The starting design is a 67-residue minibinder that rests its first and third helices, and the loop after helix 1, against a bacterial O-methyltransferase domain-containing protein.

Target sequence: MGKNLEINSELEKYIEDLSYNLHPIQQEIIKYNNSLGDIKRMQISVSQCHFLHLITRVSKIKSVLEIGTFTGLSTLSIALALPDDGNLIALDKNESTNNVAMDFFKKANQEKKIKTIIKPALDSLNELKKNNKIFDMVFIDADKENYKNYYDNSLDLINKDGLIIVDNVLWHGEVVDKTKNDKLTNAIRDFNFYVKNDKKTEQIILPLGDGFMVCRKL

Starting binder sequence: DEDEALDDLLDFLSNFDLDDDDEVVAAVKAAFERNGNSAEFRRIVGFFWDRFTPETRKRIEEFMARQ

The two are predicted to dock like this:
Amino acid sequence: MGKNLEINSELEKYIEDLSYNLHPIQQEIIKYNNSLGDIKRMQISVSQCHFLHLITRVSKIKSVLEIGTFTGLSTLSIALALPDDGNLIALDKNESTNNVAMDFFKKANQEKKIKTIIKPALDSLNELKKNNKIFDMVFIDADKENYKNYYDNSLDLINKDGLIIVDNVLWHGEVVDKTKNDKLTNAIRDFNFYVKNDKKTEQIILPLGDGFMVCRKL
Amino acid sequence: DEDEALDDLLDFLSNFDLDDDDEVVAAVKAAFERNGNSAEFRRIVGFFWDRFTPETRKRIEEFMARQ
């Protein structure tokens, strides 16, 4: 008999109810995203918000790069954990959702810590590298076909012991479903295997939401 | 499944470049064939509309006009 615990909706609610409450503005972001119907699937879970906030505080992170912002839920989780002199650069190519996110950041009084850059992320990453930018942590939550490129570029933007966190690495569980051979599921499988074999990091996968891969640069 | 087809459309549109007109139009048509012109279908297509090429928009509009 296996000892694995399956996290169903009741247990997920139990976990969330016994965790601290998200900031009121984060709750507003979730309500806004719910009004978007299926598009709300682009946001992270409440437990992932909790984790990002906690790891940022505990690791005393001051400088963060986020690749993929959407409407700002994860961005705000991190920003609220940063010290007053901390900074977060958020990359996205969607101007309309960025405008929504910026309004939420202002309502939460976090806008002074957050800079957004609206252009293709690989272009932004090249500019950050040219400017010798270094971050304590990179959070990747964007187009999955580019995950390997985002990961490789992020290694150049952090120092030893810096963190890279990647969302959606379990991809609805489809990564272990033998009947799923579509391009996207295979891209995520290939990425996971690539990171597993990368000697430049030590890595784990946390089964929070759709899976967080957490990498520490060696 | 109707919900699965909209999830597949959202996953495709949010995770790939949208410059291959044939692929994008095929994905939108497949979702329409399963869901019709539902509110959710319109929300997803509308959310990505400005990222489609002009050719993709034209082909989607022509397809929709024939339905």

On binder helix 1, D7 and D11 form salt bridges with target R41, while L10 lies against target D38, I39 and R41. The loop reaches target K93 and E145. From helix 3, binder F47 settles on a largely hydrophobic patch of target I39, M42, F70 and T97. All structures and outcomes here are computed predictions, unverified by experiment.

Problem: Following F16S/R51E, how does the binder compare with the starting design in predicted binding?

Solution: It is predicted to bind better and becomes the current lead. In the loop, F16 lies against target E145, K183 and L184, whereas S16 only grazes that region. On helix 3, R51 puts a positive charge near target K93; E51 instead rests against that lysine and hydrogen bonds to target N94. Binder N15 also gains contact with target W171. Relief of charge repulsion is a plausible contributor, but the two substitutions arrive together, so neither can take the credit.

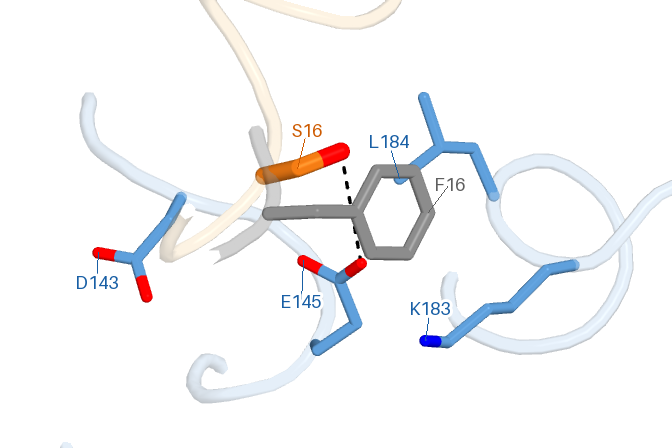
F16S near target D143, E145, K183 and L184, with the old side chain gray, the new one orange and target residues blue. Only one of the repeated predictions is pictured each time, with dashes for its possible hydrogen bonds; the text goes by what most predictions agree on, which may be fewer bonds.

Problem: Does the R43I variant represent an improvement in modelled binding?

Solution: No, a regression, so R43 stays. This helix 3 arginine lies against target L36 and I39, which the shorter, branched isoleucine scarcely reaches. Binder E40 also loses its hydrogen bond and packing with target D38. Reach seems to matter more here than hydrophobicity.

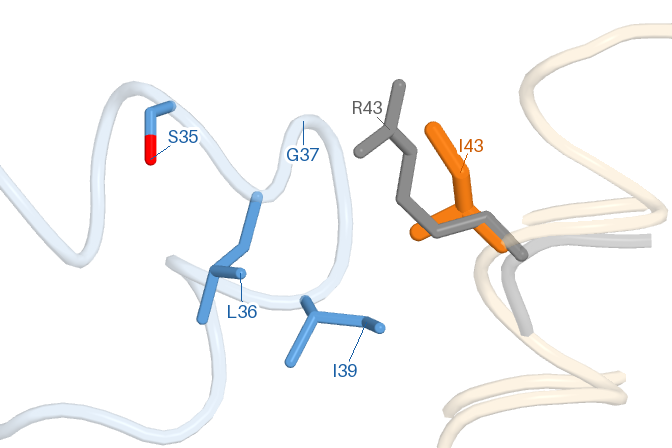
R43I beside target S35, L36, G37 and I39.

Problem: Would E40I be expected to mature affinity?

Solution: No, predicted affinity erodes sharply, and the variant is dropped. E40, on helix 3, hydrogen bonds to the backbone of target D38 despite their like charges. With isoleucine, the binder cannot be placed reliably on the target. Removing the repulsion is evidently not enough; the position may need a long, polar side chain.

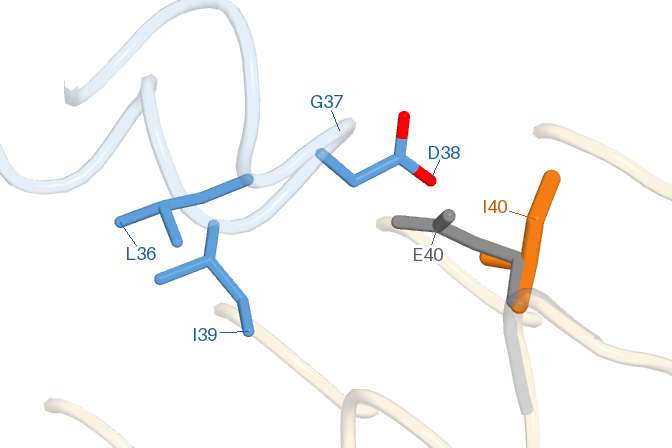
E40I laid onto the earlier design's pose, with target L36, G37, D38 and I39.

Problem: Should the E40R variant be considered a downgrade from the current lead?

Solution: No, it is a predicted upgrade and is carried forward. Arginine gives up the glutamate's hydrogen bond to the backbone of target D38, but replaces the repulsion with a salt bridge. Binder I44 also comes into contact with that aspartate. The likely lesson is to answer this target acid with an opposite charge.

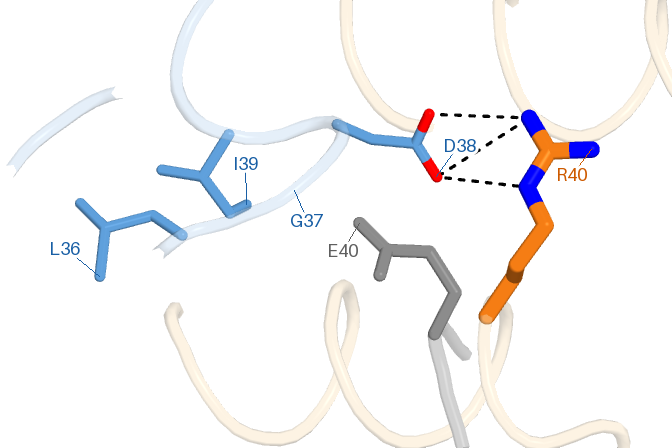
E40R beside target L36, G37, D38 and I39.

Problem: After D17Y/F48Y, how does computed binding compare with that of the current lead?

Solution: It is far worse, and neither substitution is kept. In the lead, loop residue D17 sits near the acidic target D143 and E145, hydrogen bonding to the latter through its backbone, while F48 on helix 3 touches target M42. The variant has no dependable binding arrangement. Extra bulk in the loop or a hydroxyl beside the methionine could be responsible, but the pair cannot tell us which.

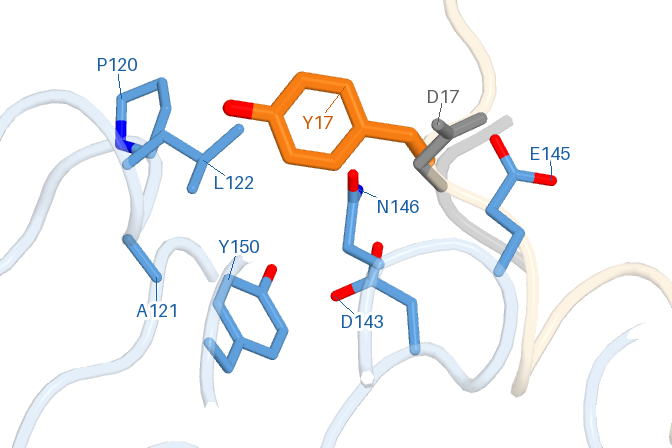
D17Y with nearby target residues including D143, E145, N146 and Y150.

Problem: Is the E23H/F48K variant an improvement in predicted binding?

Solution: No, a large regression, and the lead stands. On helix 2, E23 forms a salt bridge with target K183, though it also lies near target E145. Histidine removes that negative charge, while lysine puts a charge where binder F48 meets the hydrophobic target M42. Either could hurt, and the modelled complex is too uncertain to show new contacts.

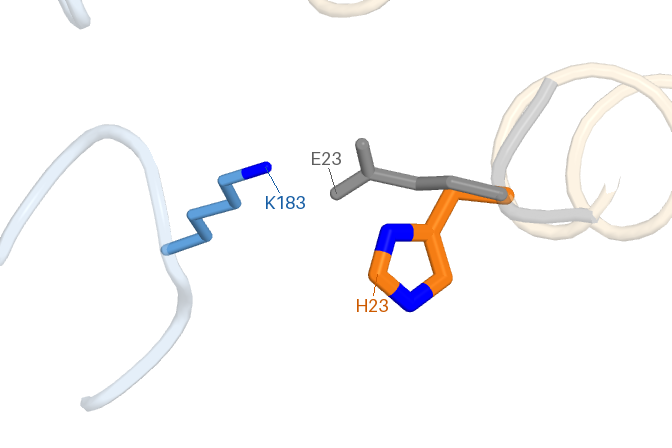
E23H laid onto the earlier design's pose, with target K183.

Problem: Would L10K count as an affinity-maturing substitution?

Solution: No, it severely erodes predicted affinity, so L10 remains. This helix 1 leucine nestles among target D38, I39 and R41, and with lysine no convincing placement of the binder emerges. Although lysine might seem a partner for the aspartate, it probably suits neither the hydrophobic isoleucine nor the positive arginine.

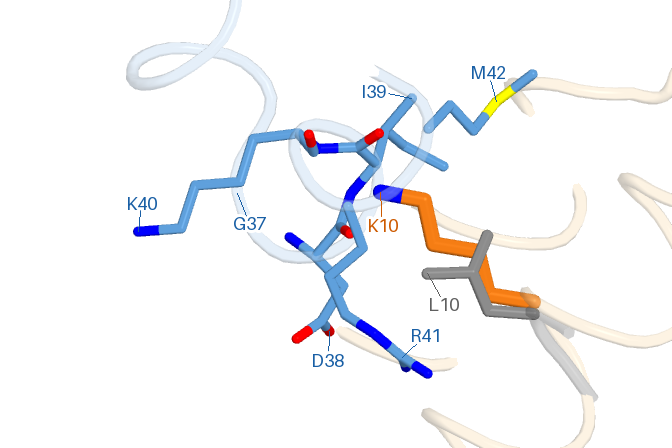
L10K laid onto the earlier design's pose, with target residues G37 through M42.

Problem: We would like to know whether the L6I variant is a downgrade from the current lead.

Solution: No, it is a computed upgrade and takes over as lead. L6, on helix 1, makes no consistent contact with the target, whereas I6 leans on target D38. Binder I44 meanwhile loses its contact with that residue. The two side chains are the same size, so branching closer to the backbone presumably gives a better fit.

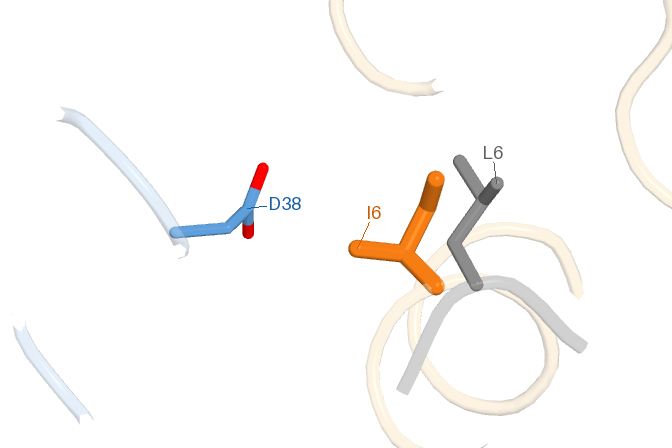
L6I beside target D38.

Problem: With S14A/D21P, how is the binder expected to compare with the current lead?

Solution: It is expected to bind better, and both substitutions are kept. On helix 1, A14 touches target M42 just as S14 does; on helix 2, neither D21 nor P21 steadily engages the target. The contacts therefore do not explain the gain. Alanine favors helices and suits a nonpolar neighbor, and proline may stiffen the start of a helix, but neither effect is tested alone.

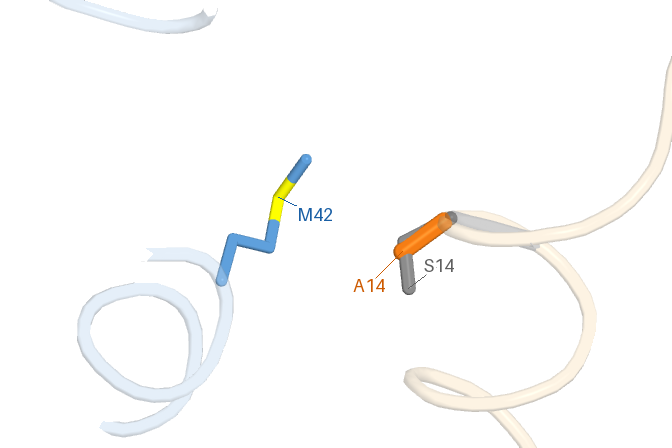
S14A beside target M42.

Problem: Does F48W/E51R improve modelled binding to the target?

Solution: No, it is a regression and is set aside. On helix 3, W48 reaches target I39 as well as M42, but binder F47 loses its own contact with that methionine. R51 keeps a hydrogen bond to target N94 yet no longer rests against target K93, and binder S16 loses a hydrogen bond to target E145. Crowding by tryptophan, the return of a positive charge near the lysine, or both may be at work.

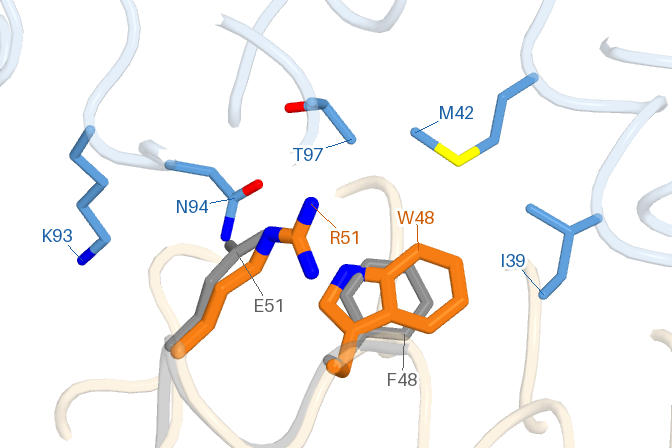
F48W/E51R with target I39, M42, K93, N94 and T97.

Problem: Would D7S be considered affinity-maturing?

Solution: No, predicted affinity stays flat, and D7 is retained. This helix 1 aspartate forms a salt bridge with target R41 but lies close to the like-charged target D38. Serine hydrogen bonds to the same arginine without the repulsion, so the loss and the relief may cancel.

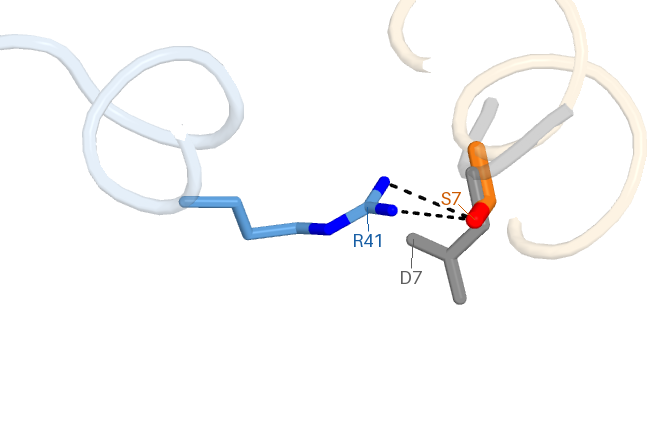
D7S beside target R41.

Problem: Should we regard the F32Y variant as a step down from the current lead?

Solution: No, it is essentially a lateral move in the predictions, and the lead is unchanged. Neither ring at this helix 2 position makes lasting contact with the target, so the added hydroxyl apparently has nothing there to engage.

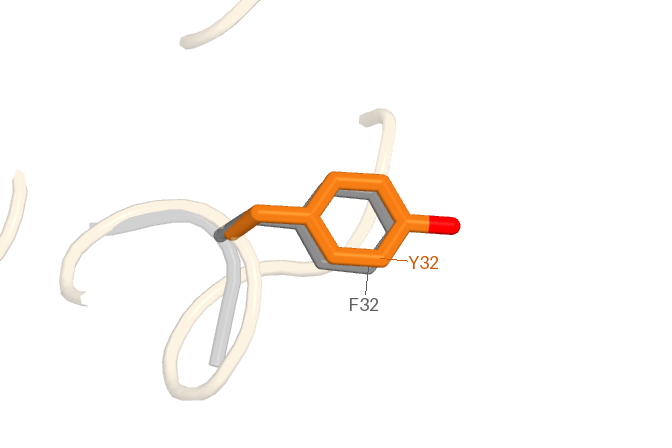
F32Y, with no target residue close enough to be drawn.

Problem: Following D8L, how does predicted binding compare with the current lead's?

Solution: It is comparable, and D8 stays. Although it shares helix 1 with several interface residues, position 8 has no stable target contact as either aspartate or leucine. A hydrophobic side chain presumably adds little without a surface to cover.

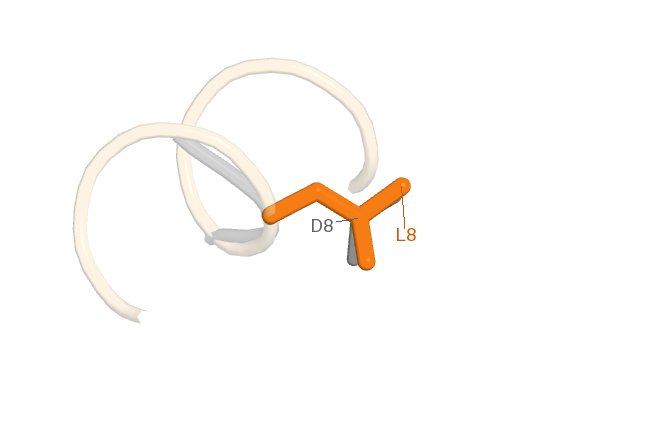
D8L, with no target residue near enough to show.

Problem: Does the L10F variant represent an improvement in computed binding?

Solution: No, a regression, so leucine is kept. Both side chains contact target D38, I39, R41 and M42, but their surroundings change. Binder I6 loses contact with target D38, binder D7 its packing against target R41, and binder S16 its hydrogen bond to target E145. New contacts from binder N15 to target L184 and binder I44 to target D38 do not appear to compensate. The larger ring probably shifts how helix 1 sits.

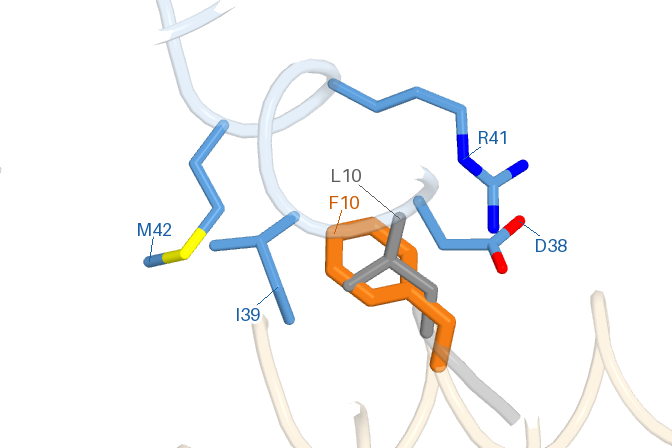
L10F among target D38, I39, R41 and M42.

Problem: Is W49F likely to mature affinity?

Solution: No, modelled affinity holds level, and W49 remains. Unlike its helix 3 neighbors F47 and F48, this position has no regular contact with the target before or after, which may be why the smaller ring is tolerated.

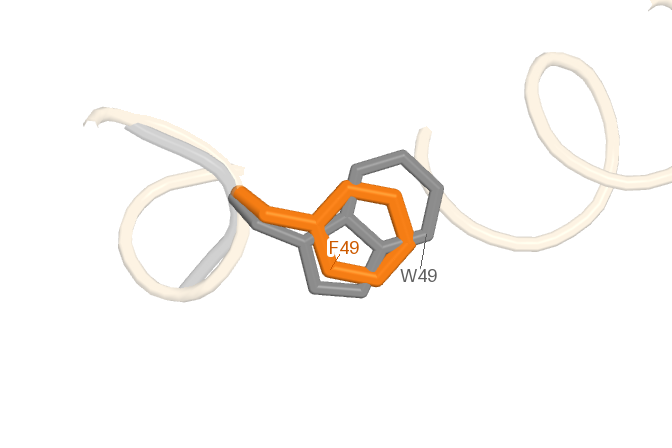
W49F, with no target residue within drawing range.

Problem: We would like to know whether D7S/A39P amounts to a downgrade from the current lead.

Solution: No, the prediction is a sideways move, and neither substitution is adopted. S7 again trades the salt bridge with target R41 for a hydrogen bond. Position 39, on helix 3, has no persistent target contact as alanine or proline. Since D7S alone is also neutral, the proline seems to add little.

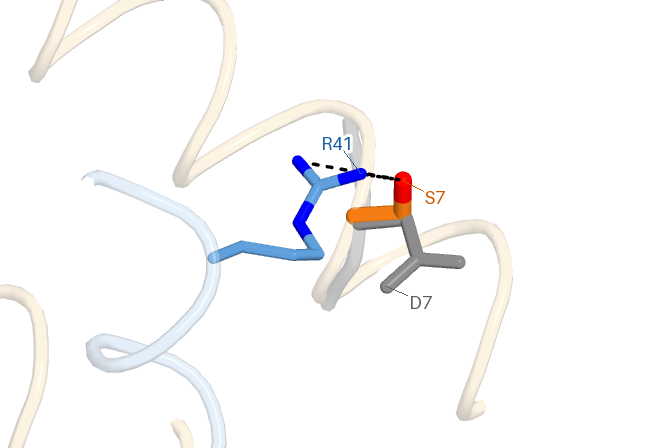
D7S shown with target R41.

Problem: After D20N, how does the binder compare with the current lead?

Solution: It is predicted to bind comparably, so D20 stays. Neither aspartate nor asparagine at this loop position holds a contact with the target, suggesting that its charge matters little to the interface.

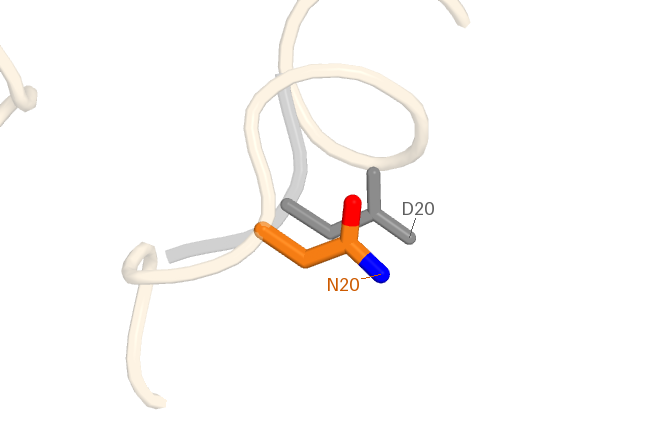
D20N, with no target residue close enough to appear.

The best design overall carries L6I/S14A/F16S/D21P/E40R/R51E. It is predicted to bind far better than the starting design, with a confidently modelled interface.

Final binder sequence: DEDEAIDDLLDFLANSDLDDPDEVVAAVKAAFERNGNSARFRRIVGFFWDEFTPETRKRIEEFMARQ

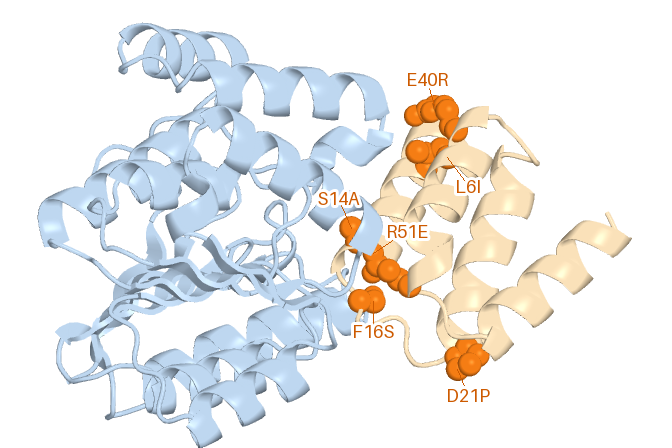
The whole final complex, with the target pale blue, the binder pale orange and side chains that differ from the start as orange spheres.

What, then, does this target want from a binder? The predictions favor a closely fitted hydrophobic center around target I39 and M42, supplied by binder L10, A14, F47 and F48, with F47 extending to target F70 and T97. Leucine suits position 10 better than lysine or phenylalanine, and isoleucine at position 6 adds packing against target D38. At position 43, a long arginine is preferred to isoleucine.

Around that center, the predictions favor complementary charges: binder R40 for target D38, binder D11 for target R41, binder E23 for target K183, and binder E51 beside target K93 and N94. Position 7 can meet target R41 with either aspartate or serine. Binder N15, S16 and D17 add hydrogen bonds to target K144, E145 and K93. The preferences at binder positions 14, 16, 17, 21, 23, 48 and 51 rest only on paired substitutions, and those at 11, 15 and 47 only on modelled contacts.

The predictions argue against charge or extra bulk at position 10, against isoleucine at 40 or 43 and, more tentatively, against replacing F48. Single substitutions away from the interface, at binder positions 8, 20, 32 and 49, leave expected binding about where it is.